The target is flavodoxin from Bacillota.

Target sequence: MNALIICESVHHDNTYKIAKVIAEAIGAKLCRPDEVEAGVIETYDLIGFGSGIYYGKHHEKLYRLIEDADIKGKNVFVFSTSGMGKETYNKALIDYVESKGANVKGSFACKGYDTYSIFKLIGGIAKGHPDDMDMEKAKSFAKTFIESDL

Starting binder sequence: GLIRNMIRLQNNALGAPDKHEALIQTYMSVENMAFPVGDAMIASGDLGDPRGLRQLRIAVRVMITISEAVDDPDADLEAVIRRILRYLRRELAQ

A model of the two together, with the target as the first chain:
């Protein structure tokens, strides 16, 4: 299986910690959106997209990269970290990649220490996250791609 | 304002058949309303506006309460919504 994970992580490396665990579990190459061209994405069998959540959506750099990519028929997964850490935040990006014809194989979310915007005013939320349990859940999520016949 | 909008969202959640999902959507809606206000205050340096700051602190408290409730499989979500409504109504009256 030839897998690529594209991750944008801005604050506290929350999402990169998760992306690294997934990449190690499935043997994926890990890069930032700015480090890969759309045409290179098309050469992979499984593509993961992950970022923190900004105004309810994944980072815009992911959307801009995907706009130029031909991902029709590609197997894709989506992941995020945020203060609430719910998979509901992944819906917009899932809908977008599905509108471009991708097959979404999974979705993952967990909490990450968040000092963005109004949370900075109270010293942050989800302090200590991602934690060891979050990392174990990310590893278990990743292993579903190895055990499936992609 | 922000408090009145949060009351409306909580009343809608109270009537929803899936309160877990309704509270997740409420959290996201409060976040989308509060972040631009907070960002504007930080950018302008107007952090000395006690009424604006108070409303943001109320919003954050509601968001934390929702987050804790949706993470707890034993939580009585109707009771949580009613508790949030009582808090918001008290804050609106001040």
């Amino acid at each position: 299986m030839n897998a690529l994970i594209i991750c944008e992580s801005v604050h506290h490396d929350n999402t990169y910690k998760i992306a690294k665990v997934i990449a190690e579990a499935i043997g994926a190459k890990l890069c930032r959106p700015d480090e890969v061209e759309a045409g290179v994405i098309e050469t992979y069998d499984l593509i993961g997209f992950g970022s923190g959540i900004y105004y309810g959506k994944h980072h815009e750099k992911l959307y801009r990269l995907i706009e130029d990519a031909d991902i029709k028929g590609k197997n894709v997964f989506v992941f995020s970290t945020s203060g609430m850490g719910k998979e509901t935040y992944n819906k917009a990006l899932i809908d977008y990649v599905e509108s471009k014809g991708a097959n979404v194989k999974g979705s993952f979310a967990c909490k990450g220490y968040d000092t963005y915007s109004i949370f900075k005013l109270i010293g942050g939320i989800a302090k200590g996250h991602p934690d060891d349990m979050d990392m174990e859940k990310a590893k278990s999520f990743a292993k579903t791609f190895i055990e499936s016949d992609l | 304002g922000l408090i009145r909008n949060m009351i409306r969202l909580q009343n809608n959640a109270l009537g929803a058949p899936d309160k877990h999902e309704a509270l997740i959507q409420t959290y996201m809606s409060v976040e989308n309303m509060a972040f631009p206000v907070g960002d504007a205050m930080i950018a302008s340096g107007d952090l000395g506006d006690p009424r604006g700051l108070r409303q943001l602190r109320i919003a954050v408290r509601v968001m934390i309460t929702i987050s804790e409730a949706v993470d707890d499989p034993d939580a009585d979500l109707e009771a949580v919504i009613r508790r949030i409504l009582r808090y918001l109504r008290r804050e609106l009256a001040q």

Nothing here is measured in a lab: every structure and every outcome is a computed prediction.

## Variant 1: positions 31, 60 and 64

We begin with E31F, V60Q and I64P in the binder, and predicted affinity falls sharply. In the starting design, E31 on helix 2 hydrogen-bonds to the target's Y89, while on helix 3, V60 rests against target I118 and I122, and I64 against I125. The variant has no reliable bound arrangement. Phenylalanine cannot keep the hydrogen bond, glutamine is polar for such an oily patch, and proline disrupts helices, so any of them could be responsible.

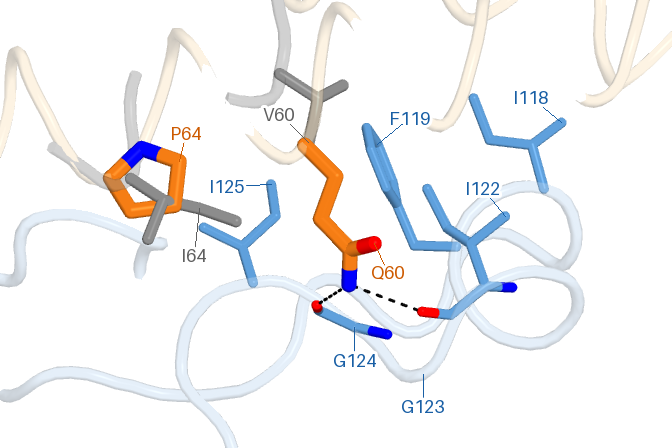
V60Q and I64P near target I118, I122 and I125, with old side chains in gray, new ones in orange and target residues in blue. The close-ups each come from a single predicted structure, whose polar contacts are dashed; the discussion ignores those that don't recur across predictions.

## Variant 2: position 21

E21D leaves predicted affinity about where it was. The binder's E21, on helix 2, only grazes target T88, and the shorter aspartate makes no consistent contact. Elsewhere, binder L56 picks up target L121. Position 21 seems to contribute little, and the starting design remains the current lead.

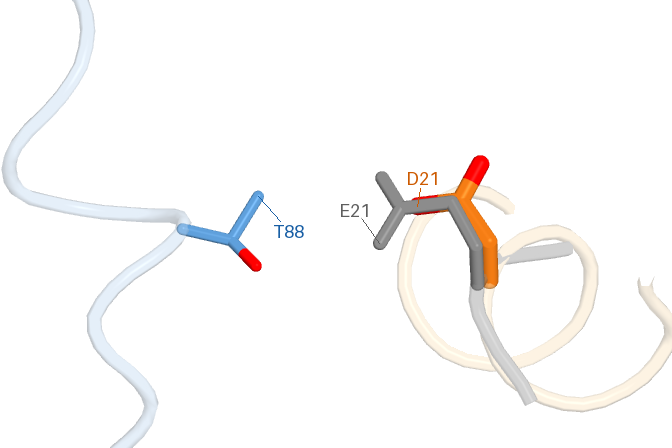
E21D beside target T88.

## Variant 3: positions 31, 42 and 56

With E31Q, I42A and L56M, the binder is predicted to bind worse. These substitutions alter the hydrogen-bond partner of target Y89, shrink the helix 2 side chain lying against target S117, and replace the helix 3 leucine that meets target I118. Glutamine can still hydrogen-bond and methionine is still hydrophobic, yet the placement becomes uncertain, and we cannot say which change matters.

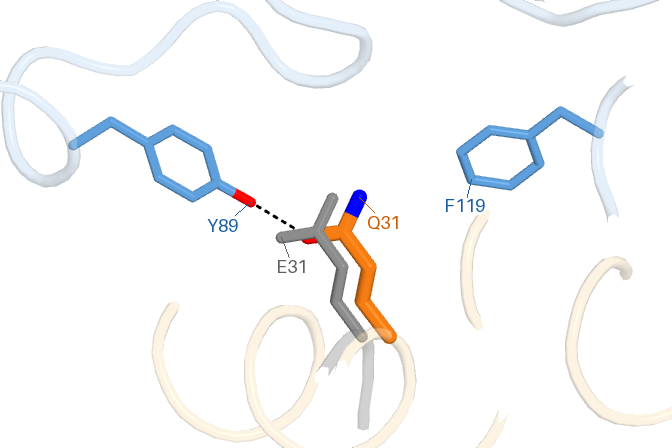
E31Q with target Y89 and F119.

## Variant 4: positions 31 and 32

Next come E31A and N32G, which together are predicted to bind much worse. Alanine cannot make the binder's hydrogen bond to target Y89. N32 only brushes target Y55 and G56, but glycine in its place may loosen helix 2. No dependable complex emerges, and either explanation could hold.

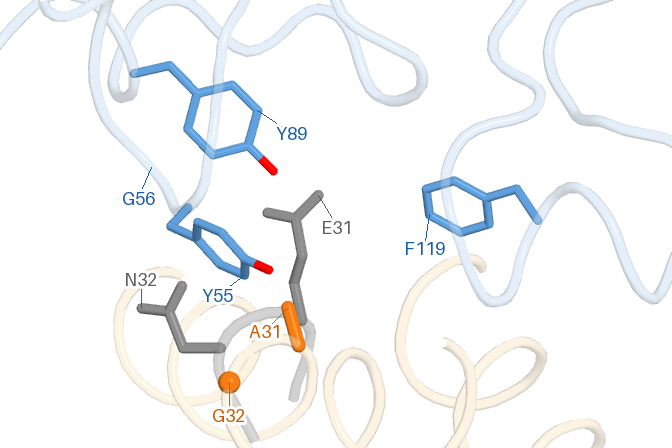
E31A and N32G with target Y55, G56 and Y89.

## Variant 5: position 56

L56D, on its own, brings a steep fall in predicted affinity. The binder's leucine sits against target I118, and with aspartate there the binder has no clear placement. The likely reason is the cost of bringing a charge, which prefers water, into hydrophobic surroundings. Aspartate is also a poorer helix former than leucine.

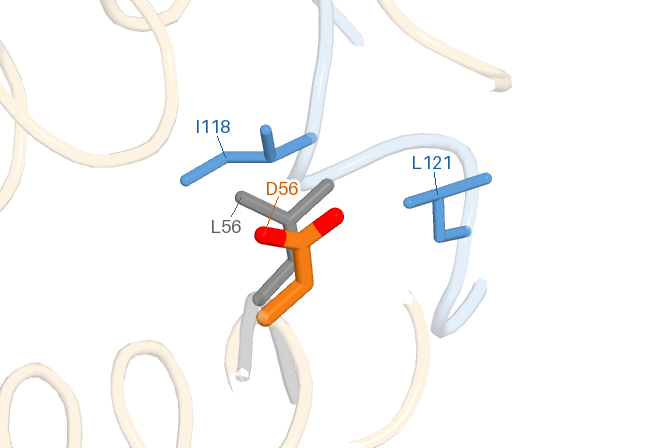
L56D near target I118 and L121, with the variant laid onto the earlier design's pose.

## Variant 6: positions 27 and 67

The pair Y27V and S67Q is predicted to bind worse. On binder helix 2, Y27 lays its ring against target M84 and Y89; on helix 3, S67 lightly touches target G83, M84 and K111. The new arrangement is uncertain. Valine may be too short to replace the ring, or glutamine too long for the serine's space.

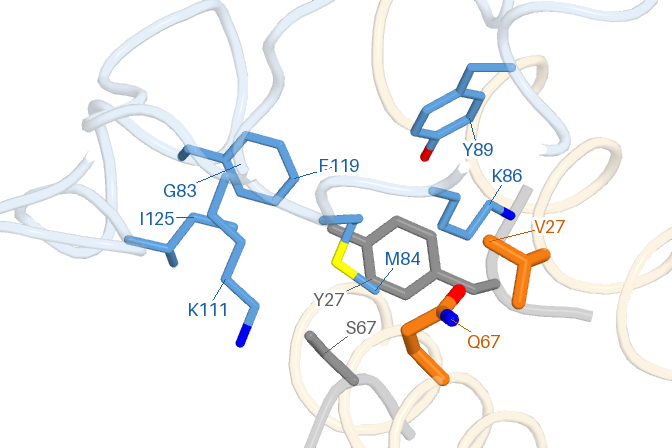
Y27V and S67Q among target G83, M84, Y89 and K111.

## Variant 7: positions 28, 56 and 70

Predicted affinity drops heavily with M28A, L56E and V70M. Binder M28, on helix 2, covers target T88 and Y89, L56 meets I118, and V70, on helix 3, just reaches M84 and K86. The variant finds no trustworthy fit. A negative charge at 56 echoes L56D, although trimming M28 or enlarging V70 could also contribute.

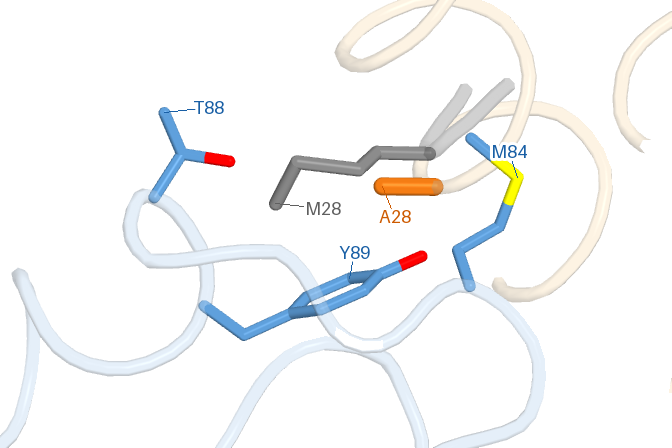
M28A with target M84, T88 and Y89.

## Variant 8: position 35

F35Y is predicted to bind better. The binder's F35, on helix 2, nestles among target Y55, Y116, S117, I118 and F119. Tyrosine keeps all of these, and its backbone now hydrogen-bonds to S117. Target I118 also gains contact with binder A34 while losing L56. Because the new bond comes from the backbone, the added hydroxyl may help indirectly, by shifting how the helix sits. This variant becomes the current lead.

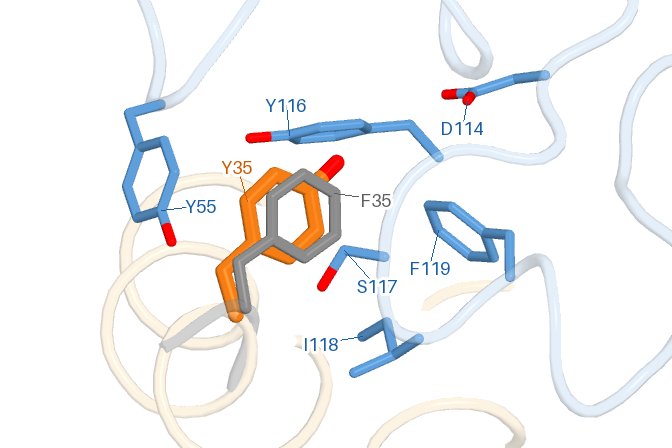
F35Y among target Y55, D114, Y116, S117, I118 and F119.

## Variant 9: positions 19 and 24

Adding K19P and I24E to the current lead makes predicted affinity plunge. Both lie on binder helix 2, where K19 has no lasting target contact and I24 presses against target M84, K86 and T88. No convincing complex forms in the prediction. Glutamate probably suits M84 poorly, even with a lysine nearby, and proline could distort the helix without touching the target.

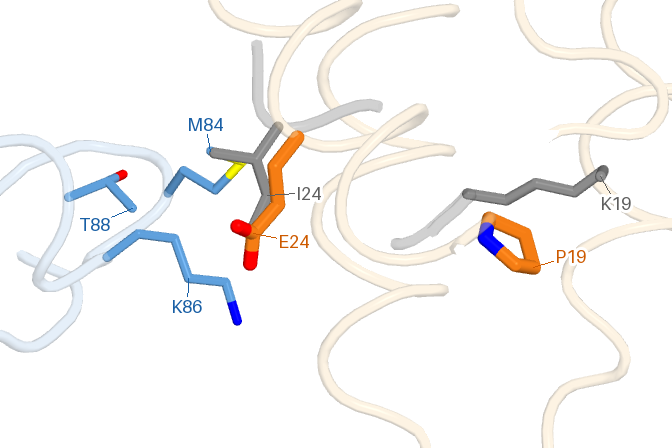
I24E and K19P with target M84, K86 and T88.

## Variant 10: position 67

With S67N, predicted affinity is essentially unchanged. In the current lead, the binder's serine hydrogen-bonds to target K111. Asparagine keeps that bond, adds one to the backbone of target G83 and leans against M84. Extra contacts need not mean a gain, perhaps because polar groups give up water to make them. We keep the current lead.

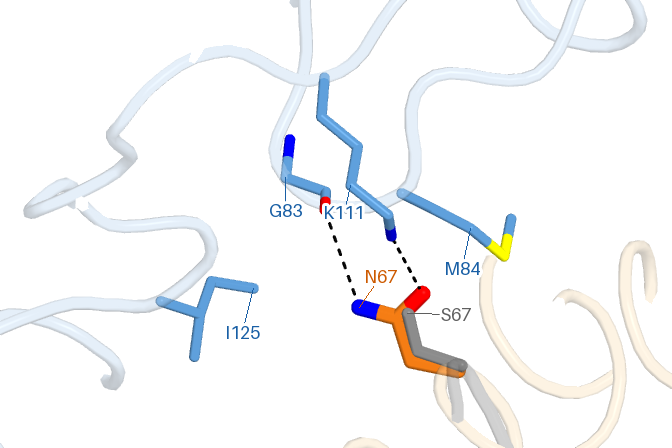
S67N with target G83, M84 and K111.

## Variant 11: positions 21, 28 and 67

Combining E21G, M28I and S67N is predicted to bind about as well as the current lead. Glycine loses the binder's faint touch on target T88. Isoleucine at 28 preserves the contacts with target T88 and Y89 and adds M84, while N67 behaves as before. Position 28 apparently accepts another sizeable hydrophobic residue, but none of these substitutions is carried forward.

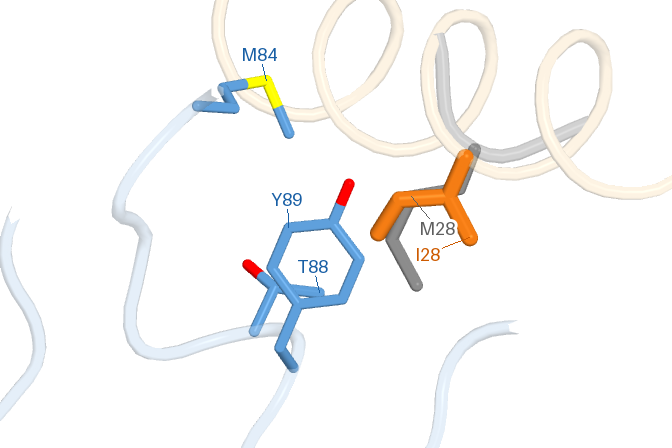
M28I with target M84, T88 and Y89.

## Variant 12: position 27

Now we try Y27F alone, and predicted affinity falls. The binder's tyrosine rests on target M84; phenylalanine does too, and also reaches Y89. These contacts do not explain the loss. Since only the hydroxyl is removed, we can infer that it matters, though its role is unclear.

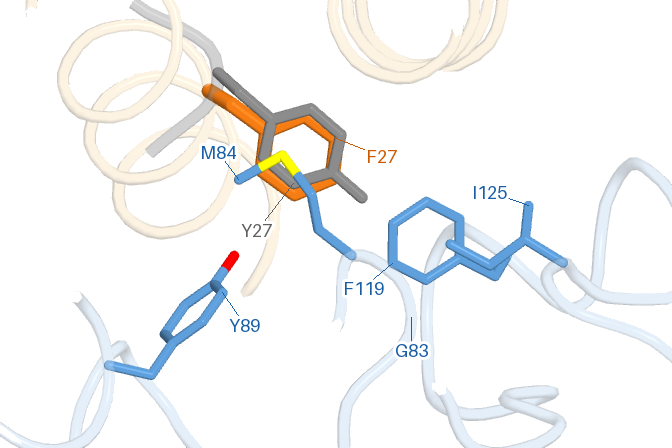
Y27F with target G83, M84 and Y89.

## Variant 13: positions 31, 70 and 71

E31I, V70E and D71Y give a design predicted to bind far worse. In the current lead, binder E31 bonds to target Y89, V70 lies along K86, and D71, on helix 3, forms salt bridges with K86 and K111. The variant cannot be placed with confidence. Isoleucine cannot offer the hydrogen bond, nor tyrosine the charge, and the new glutamate at 70 apparently does not compensate.

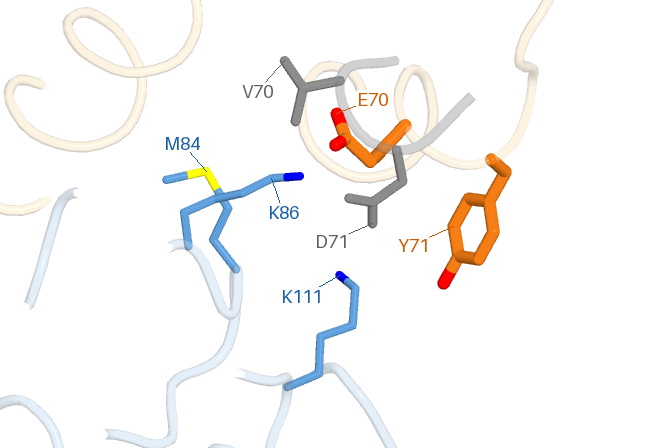
D71Y and V70E near target M84, K86 and K111, with the variant laid onto the earlier design's pose.

## Variant 14: positions 25, 35 and 71

Predicted affinity goes down with Q25N, Y35H and D71E. Binder position 25, on helix 2, skims target T88 either way. Histidine keeps the tyrosine's contacts and adds a hydrogen bond to target S117, while E71 retains the salt bridge to K111 but loses K86.

Elsewhere, binder N32 and D39 gain hydrogen bonds and L56 regains target I118, but I24 loses target K86 and V60 loses F119. The smaller, more polar ring or the missing salt bridge may outweigh the gains.

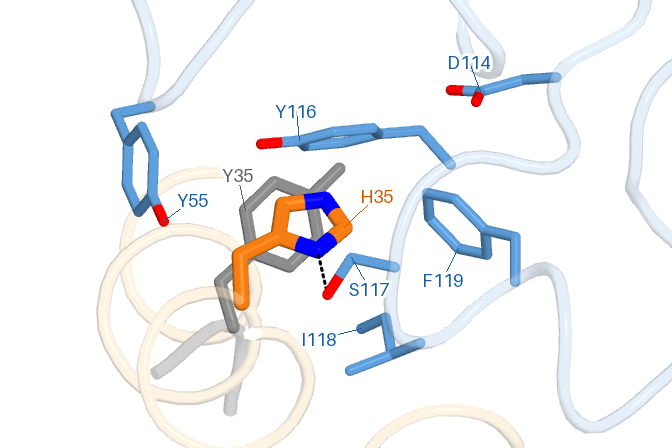
Y35H among target Y55, Y116, S117, I118 and F119.

## Variant 15: positions 20 and 36

Predicted affinity rises with H20Y and P36R, both on binder helix 2. H20 has no regular target contact, whereas tyrosine just reaches target K86. R36 stays against target Y55, as the proline did, and adds a hydrogen bond to it from its own backbone. Proline lacks a backbone NH, so replacing it may free that part of the helix to bond and settle.

Binder Y27 now bonds to the backbone of target M84, N32 meets Y55, and A34 moves from I118 to F119, while Y35 loses its packing with S117 and I118. Neither substitution is tested alone, and both enter the current lead.

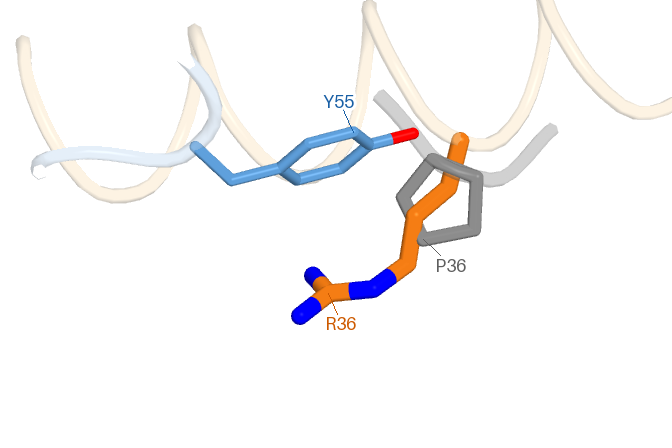
P36R beside target Y55.

## Variant 16: positions 64, 67 and 70

The helix 3 substitutions I64R, S67N and V70L are predicted to bind better. Binder I64 by now makes no stable target contact, whereas arginine hydrogen-bonds to the backbone of target I122 and G124, a natural job for its long, hydrogen-donating side chain. N67 bonds to the backbone of target G83 instead of the serine's partner, K111. L70 turns a glancing touch on M84 and K86 into real packing.

Target K86 also gains a hydrogen bond from binder Y20 and loses its salt bridge with D71. S67N was neutral earlier, which hints at the other substitutions without proving it. All three join the current lead.

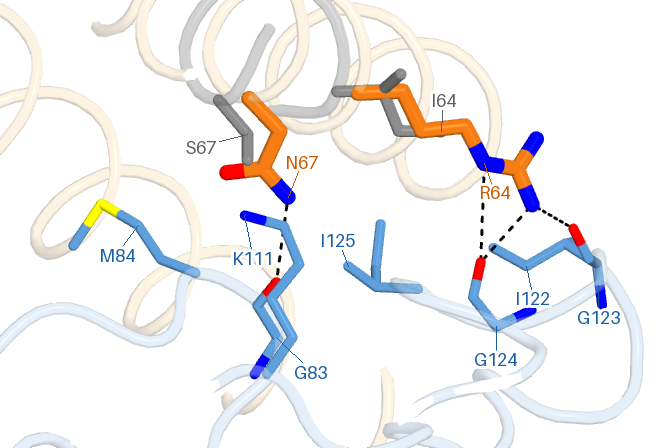
S67N and I64R with target G83, K111, I122 and G124.

## Variant 17: position 60

V60P is predicted to bind much worse. The binder's valine fits against target F119, I122 and I125, and with proline there is no credible bound arrangement. Proline probably bends helix 3 just where it presents its hydrophobic face, so the current lead stands.

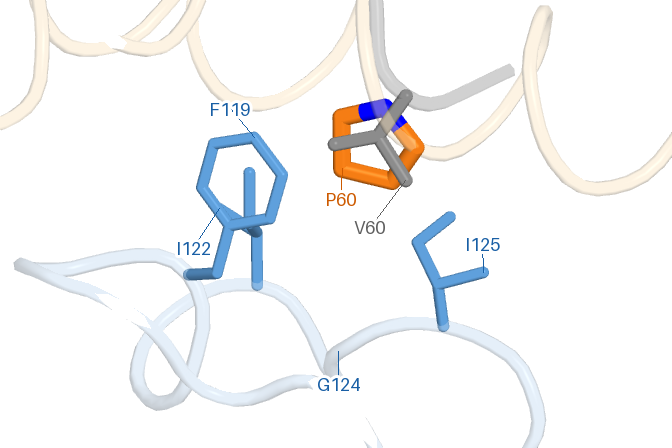
V60P near target F119, I122 and I125, with the variant laid onto the earlier design's pose.

## What this target wants

The best design is variant 16, carrying H20Y, F35Y, P36R, I64R, S67N and V70L. It has a confidently modelled interface and is predicted to bind far better than the starting design.

Final binder sequence: GLIRNMIRLQNNALGAPDKYEALIQTYMSVENMAYRVGDAMIASGDLGDPRGLRQLRIAVRVMRTINEALDDPDADLEAVIRRILRYLRRELAQ

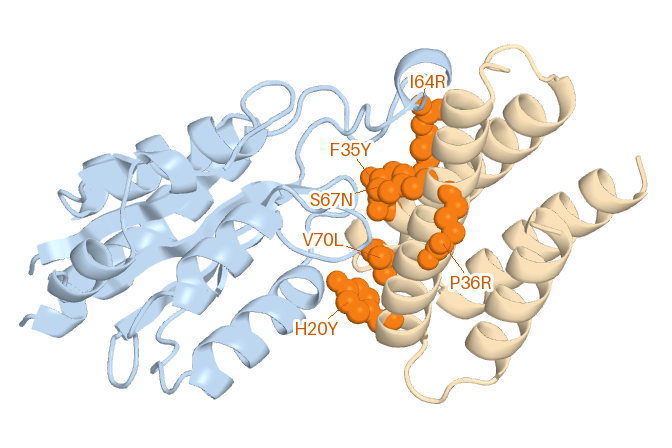
The whole final complex, with the target in pale blue, the binder in pale orange and side chains that differ from the start as orange spheres.

The predictions favor hydrophobic side chains over two target patches. Binder M41, I42, L56, V60 and M63 cover the one formed by target I118, F119, I122 and I125. Binder I24, Y27, M28 and L70 surround target M84, with tyrosine preferred to phenylalanine at 27.

Around target Y55 and Y116, they favor tyrosine at binder position 35, which in the final design also hydrogen-bonds to target D114. Beside it, R36 bonds to Y55 through its backbone, and D39 bonds to Y55, Y116 and S117.

Polar partners complete the interface: binder R64 and N67 for the target's loop backbone, Y20 for K86, and D71 for K111. Binder E31 bonds to target Y89 despite lying near the like charge of D114. Every variant replacing it fares worse, though always alongside other substitutions.

The predictions most clearly disfavor a negative charge at binder position 56 and proline at 60. With less certainty, they argue against a charge at 24, other prolines within the contacting helices, and shrinking the side chains that cover either patch.